# Side-chain edits in a minibinder against a probable dihydroxyacetone kinase regulator

The starting design was a helical minibinder of 64 residues, modelled against a mostly helical, largely hydrophobic surface of a probable dihydroxyacetone kinase regulator from Pseudomonadota. All structures and changes in binding were computed, not measured.

Target sequence: MTLSRNKSPDLRVVKTHKAIREAFIILLSEQEYNDIAIQAILERAKVNRATFYKYYSGKGDLAGQMIDDFKQEVSQLFQDRLNADSQMLQMIMENHSQKLFERRQEMLALWKIRTQHHNLYHDMFLMGKQNFIELAKKQKATDYLTAEAIDYQATMMATIFMASFKYYFEKDLPIPADLKVEWEQMLIITMS

Starting binder sequence: MKTEEEEIRELVEKVVEILRKKGAEISEEDVEVYIKTAEAWQKFWGPHGPLAYIFLVILSVISQ

Predicted starting complex, target first:
């Protein structure tokens, strides 16, 4: 016996999840996570309470599932970079910037959640830092840098990544492929 | 037309010249480490990587 007749997810279930998640993103953009009541989510999503609790045990479970889904995409993007040839790196980075840009409102909303159990911002920072450390080892940077220097540079690179996402995505812009002018102007100011 | 390596070397040498005029003690061995590290940043971060790295070098030197 097979359920092969159902070749796609139940579209009503998919629409319900989408409605709840979109409502939550909008509410996070308007107020603090701790101030968001489940009732406000239900009203904006146009979903009754029983339907919500069928899929989520509460606001924390909703937040957790959304954060986990986002982290899985980010983890894949970092794995793609670890496996990339240096010749393909530019194109891969542009593709990744575009994928994250398309989900920028979700990312920025989820970044507002900072609880004991959920901190997507911190998780993404650590993933970026570890990604740089692994790339540096693959490129044999240990031949001319100490482990402490690599750790420092990884921390700074991850900081710049997170700041770039925040700065441009809040402006509804993708991260530019080339920030040469911006960095050159900063160098001039710093060295003047 | 300059290669990427030539552009990186010119960037580092120009910045080092300015820092030396401001009193920084930077050896030729240091300069070569800066160049190799900037090249590694370009491989990891792309075309603006060397500029971001050299900014960190400047901050480190002027904070002393």
């Amino acid at each position: 016996m097979t359920l092969s007749r159902n070749k796609s997810p139940d579209l009503r279930v998919v629409k319900t999840h989408k409605a709840i998640r979109e409502a939550f993103i909008i509410l996070l953009s308007e107020q603090e996570y701790n101030d968001i009541a489940i009732q406000a989510i239900l009203e904006r999503a146009k979903v009754n309470r029983a339907t919500f609790y069928k899929y989520y045990s509460g606001k924390g479970d909703l937040a957790g599932q959304m954060i986990d889904d986002f982290k899985q995409e980010v983890s894949q993007l970092f794995q793609d970079r670890l496996n990339a040839d240096s010749q393909m790196l530019q194109m891969i980075m542009e593709n990744h910037s575009q994928k994250l840009f398309e989900r920028r409102q979700e990312m920025l909303a989820l970044w507002k959640i900072r609880t004991q159990h959920h901190n997507l911002y911190h998780d993404m920072f650590l993933m970026g830092k570890q990604n740089f450390i692994e790339l540096a080892k693959k490129q044999k940077a240990t031949d001319y840098l100490t482990a402490e220097a690599i750790d420092y540079q990884a921390t700074m690179m991850a900081t710049i990544f997170m700041a770039s996402f925040k700065y441009y995505f809040e402006k509804d812009l993708p991260i530019p492929a080339d920030l040469k002018v911006e960095w050159e102007q900063m160098l001039i100011i710093t060295m003047s | 037309m300059k290669t990427e390596e030539e552009e990186i070397r010119e960037l580092v040498e120009k910045v080092v010249e300015i820092l030396r005029k401001k009193g920084a003690e930077i050896s030729e061995e240091d300069v070569e480490v800066y160049i190799k590290t900037a090249e590694a940043w370009q491989k990891f971060w792309g075309p603006h990587g060397p500029l971001a790295y050299i900014f960190l070098v400047i901050l480190s030197v002027i904070s002393q």

Binder helix 3 laid Leu51, Ala52, Ile54, Phe55 and Ile58 along the target helix spanning Lys180 to Met191. From helix 2, Trp41, Phe44 and Trp45 covered a patch around target Phe132 and Met157, while helix 1 met target Met191. Each trial edited the best design so far, termed the template.

## 1. Ile18→Ala

With Ile18→Ala, the binder was predicted to hold the target about as tightly as the template did. Ile18 in helix 1 had rested against target Met191, which alanine scarcely reached, suggesting that this contact contributed little. The edit was not kept.

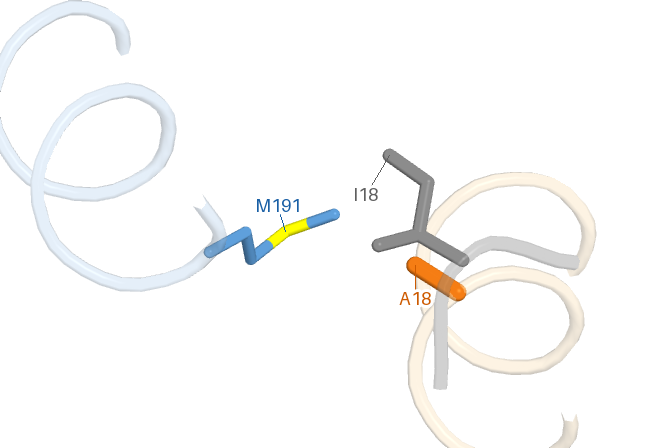
Ile18→Ala beside target Met191, with the old side chain in gray, the new one in orange and the target in blue. Throughout, dashed lines are the polar contacts of just the one model drawn; some don't hold up in repeat predictions, and the text doesn't count them.

## 2. Phe55→Asn

Phe55→Asn pushed predicted binding downward. Phe55 in helix 3 had nestled among target Trp183, Met186, Leu187 and Thr190, whereas the variant could not be placed reliably. A small polar amide was probably a poor substitute for a ring in such nonpolar surroundings, and Phe55 stayed.

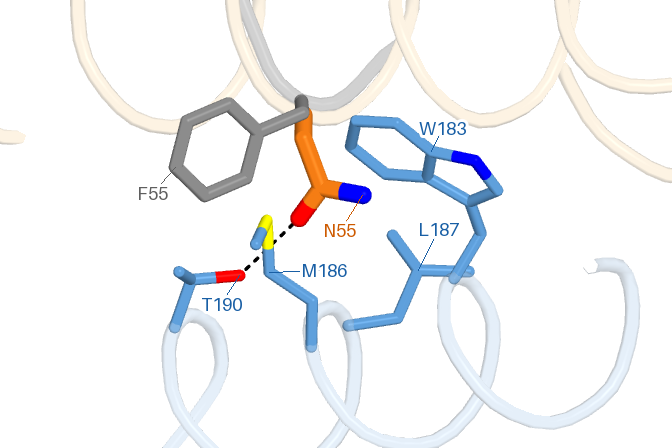
Phe55→Asn with target Trp183, Met186, Leu187 and Thr190.

## 3. Leu51→Met

For the Leu51→Met variant, binding was expected to deteriorate. Leu51 in helix 3 had lain against target Lys180, Trp183 and Glu184; the variant's placement was uncertain. Both residues are hydrophobic, so leucine's branched, less flexible shape may have mattered. Leucine was retained.

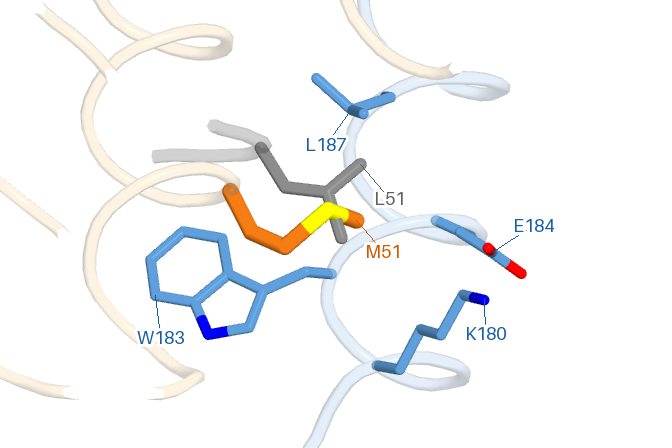
Leu51→Met with target Lys180, Trp183, Glu184 and Leu187.

## 4. Lys36→Ile

The computed result for Lys36→Ile was parity with the template. Either side chain reached from helix 2 to target Tyr144, suggesting that the charge was dispensable. Elsewhere, binder Lys22 lost its hydrogen bond to the target Met191 backbone, and binder Ile54 its contact with target Leu187. The template was unchanged.

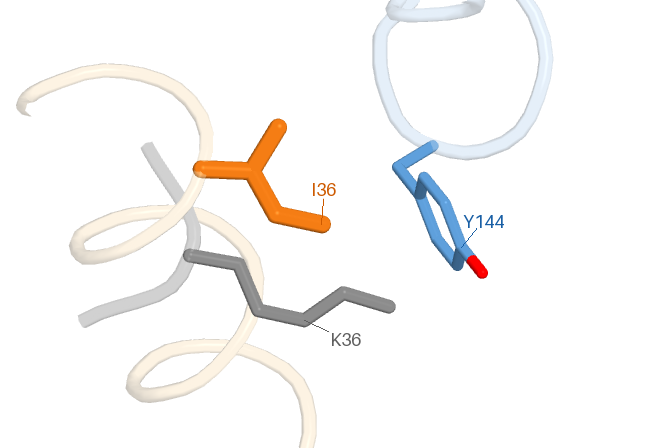
Lys36→Ile beside target Tyr144.

## 5. Phe44→Arg

The Phe44→Arg form was predicted to perform worse than the template and was dropped. Phe44 in helix 2 had covered target Phe132 and Leu135, but no dependable arrangement emerged with arginine. A flexible, charged chain plausibly fitted this patch less well than a ring.

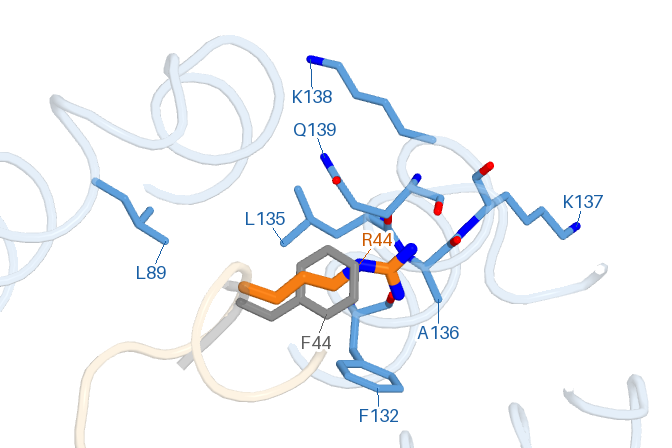
Phe44→Arg laid onto the template's pose, with target residues including Phe132, Leu135 and Gln139.

## 6. Ala52→Trp

With Ala52→Trp, the binder was predicted to hold the target more loosely. Ala52 in helix 3 had sat directly against target Trp183. The variant's position was unresolved, but an indole probably could not fit the space a methyl group had filled. Alanine remained.

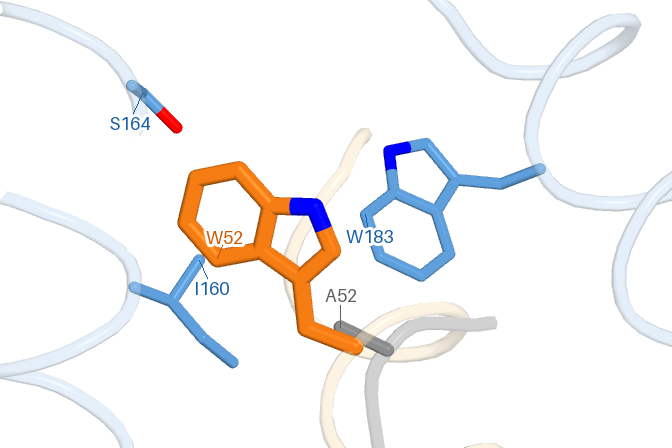
Ala52→Trp with target Ile160, Ser164 and Trp183.

## 7. Phe44→His

Phe44→His left predicted binding essentially where it was and was not adopted. Histidine preserved the contacts with target Phe132 and Leu135, reached Gln139 and hydrogen-bonded through its backbone to target Arg81. Binder Pro47 gained contacts with target Asp178 and Lys180, while binder Val15 and Lys22 lost their interactions with target Met191. A flat ring, even a polar one, appeared sufficient here.

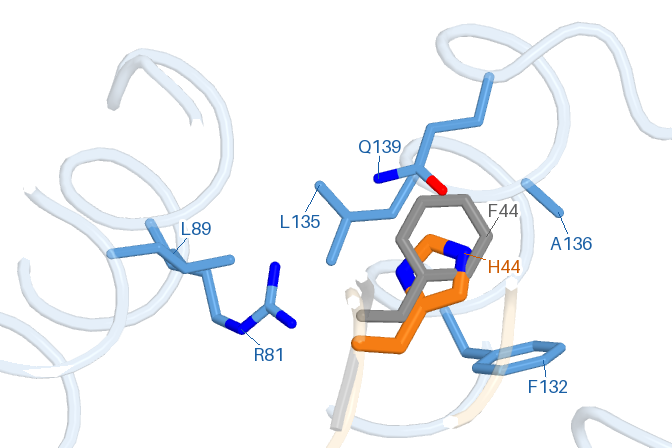
Phe44→His with target residues including Arg81, Phe132, Leu135 and Gln139.

## 8. Phe44→Asp

For Phe44→Asp, modelled binding deteriorated, and the edit was discarded. No trustworthy complex was obtained. Aspartate removed the ring that had met target Phe132 and Leu135, and its charge would probably be costly to bury there.

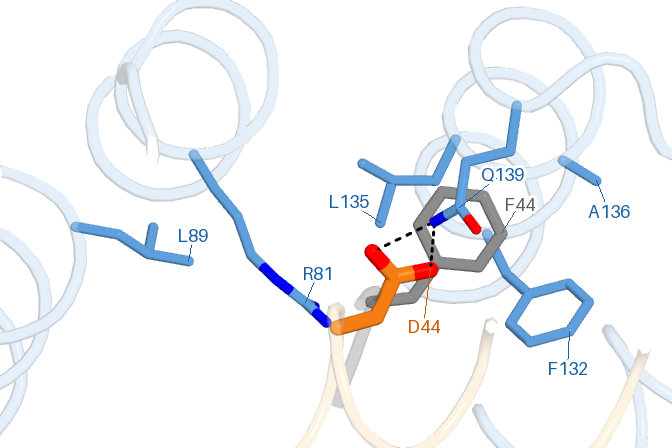
Phe44→Asp with target residues including Arg81, Phe132 and Leu135.

## 9. Phe44→Leu

The prediction for Phe44→Leu was a loss relative to the template, so Phe44 stayed. The variant's contacts could not be assigned with confidence. Since histidine was tolerated and leucine, arginine and aspartate were not, the patch at target Phe132 and Leu135 seemed to favor aromatic shape over hydrophobicity alone.

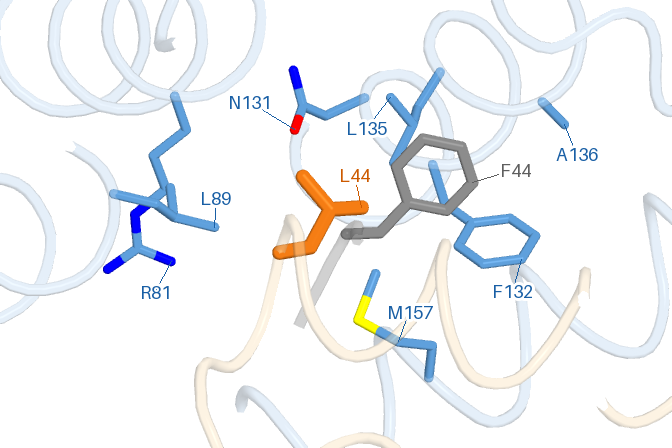
Phe44→Leu with target residues including Asn131, Phe132, Leu135 and Met157.

## 10. Gly46→Phe

The Gly46→Phe form performed on a par with the template in the predictions and was not kept. Gly46, in the loop between helices 2 and 3, had only grazed target Met93. The variant had no reliable placement, so it remained doubtful whether the ring was accommodated.

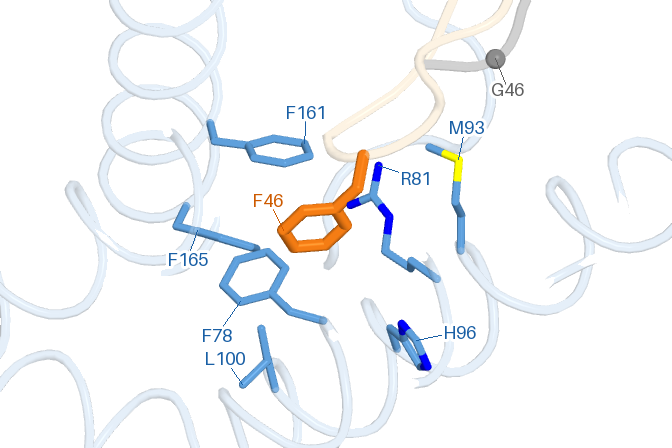
Gly46→Phe laid onto the template's pose, with target residues including Phe78, Met93 and Phe161.

## 11. Tyr53→Val

With Tyr53→Val, the binder was expected to bind more loosely, and tyrosine was retained. Tyr53 in helix 3 had made only marginal contact with target Gln153, and the variant's geometry was uncertain. The contacts did not explain the loss.

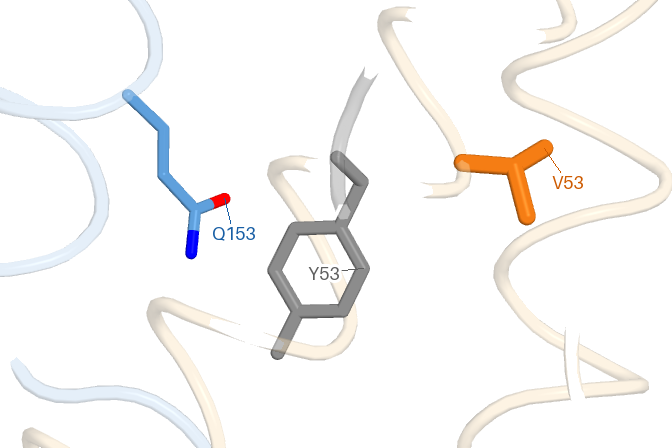
Tyr53→Val beside target Gln153.

## 12. Ile54→Trp

Ile54→Trp drove computed binding down and was set aside. Ile54 in helix 3 had leaned on target Leu187. The much larger indole may have crowded this contact, although no convincing complex was available to confirm that.

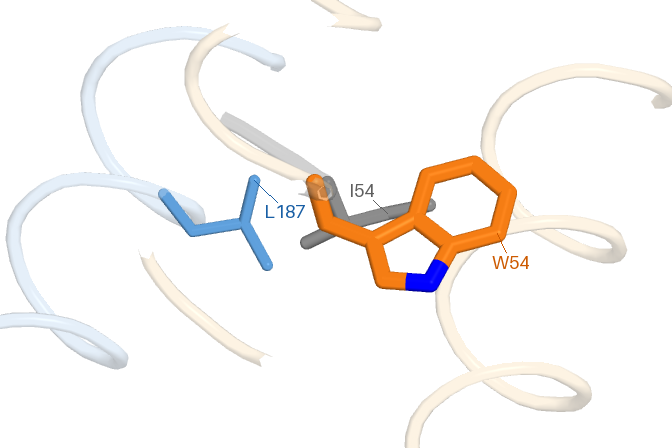
Ile54→Trp beside target Leu187.

## 13. His48→Gln

For His48→Gln, predicted binding improved greatly, and the variant became the template. Both residues, near the start of helix 3, lay against Leu179 in a target loop, and binder Tyr53 now settled against target Gln153. A flexible amide may have suited the loop better than an imidazole, though the modest change in contacts did not fully explain so large a gain.

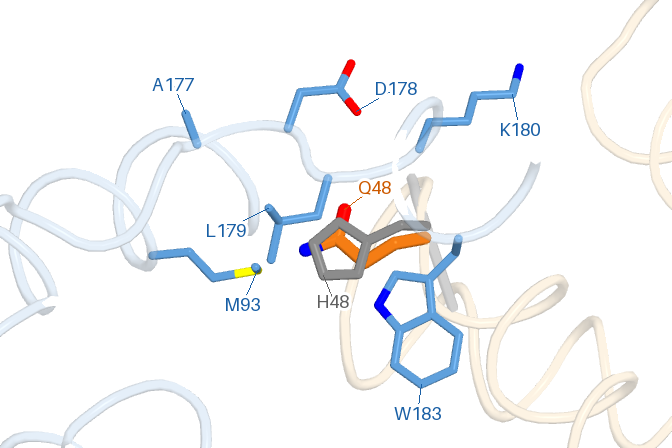
His48→Gln with target residues including Asp178, Leu179 and Trp183.

## 14. Ile58→Val

The computed result for Ile58→Val was a gain over the template, and the edit was carried forward. In that template, Ile58 of helix 3 touched target Met191; valine touched both Met191 and Leu187, while binder Leu51 lost contact with Leu187. The shorter branched side chain perhaps let the helix seat more comfortably.

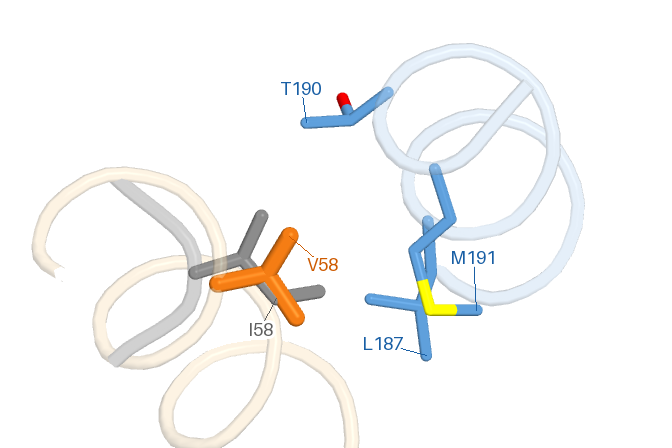
Ile58→Val with target Leu187, Thr190 and Met191.

## 15. Trp41→His

The Trp41→His form was predicted to fare worse than the template, so Trp41 stayed. From helix 2, histidine kept the hydrogen bond to target Gln153 and the contacts with Phe132 and Met157, but lost tryptophan's packing against Gln153 and Ile160. The indole's broad surface therefore seemed to matter beyond its hydrogen bond.

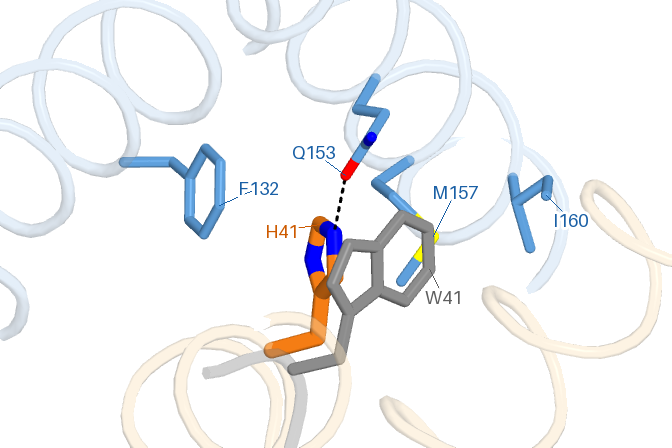
Trp41→His with target Phe132, Gln153, Met157 and Ile160.

## 16. Ala40→Ile

With Ala40→Ile, the binder was predicted to hold the target more tightly, and the edit entered the template. Ala40 in helix 2 had merely brushed target Leu135 and Tyr144, whereas isoleucine engaged Phe132, Ala136 and Gln139. The added hydrophobic bulk probably filled space that alanine had left open.

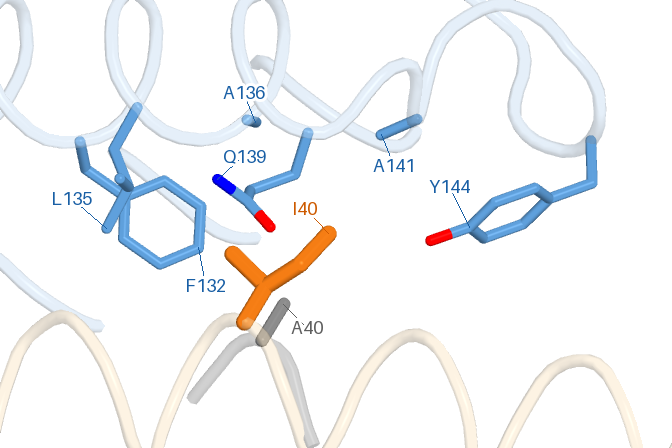
Ala40→Ile with target residues including Phe132, Ala136 and Gln139.

## 17. Ile54→Val

Ile54→Val made no appreciable difference to predicted binding and was not kept. Valine maintained the contact with target Leu187. Taken with the tryptophan variant, this suggested that a compact branched side chain suited the position.

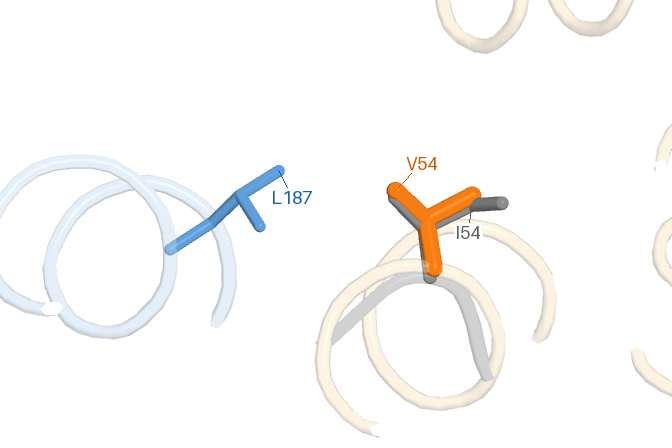
Ile54→Val beside target Leu187.

## The final design and the target's preferences

The best design carried Ala40→Ile + His48→Gln + Ile58→Val. It was predicted to bind far better than the starting design, and its interface was modelled with confidence.

Final binder sequence: MKTEEEEIRELVEKVVEILRKKGAEISEEDVEVYIKTAEIWQKFWGPQGPLAYIFLVVLSVISQ

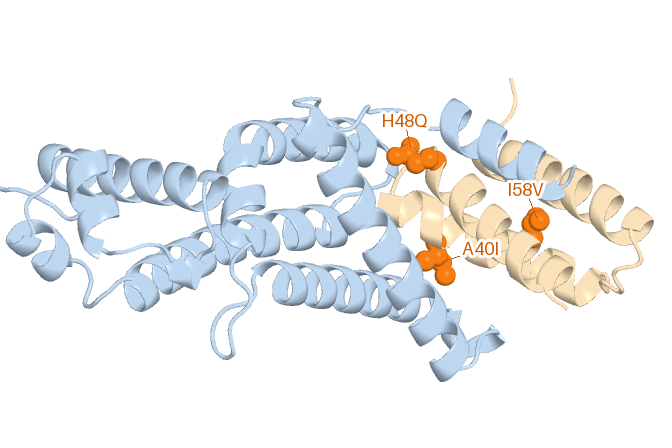
The final complex, with the target in pale blue, the binder in pale orange and the side chains that differ from the start as orange spheres.

On binder helix 2, the predictions favored broad nonpolar coverage of the surface around target Phe132 and Met157. This meant isoleucine over alanine at position 40, a large indole at 41 that also hydrogen-bonded to target Gln153, and an aromatic ring at 44. Binder Trp45 contacted target Met157, Ile160 and Trp183 but was never varied.

On helix 3, they favored a close fit from target Trp183 to Met191, supplied by Leu51, a small Ala52, isoleucine or valine at 54, Phe55 and Val58. Tyrosine was preferred to valine at 53. The largest predicted gain came from Gln48, which in the final complex touched target Leu179 and Trp183 and hydrogen-bonded to the Leu179 backbone. Binder positions 18 and 36 each tolerated the one substitution tried.

The predictions argued against bulky residues at binder positions 52 and 54, methionine at 51, charged or aliphatic replacements at 44, and smaller polar residues in place of Trp41 or Phe55.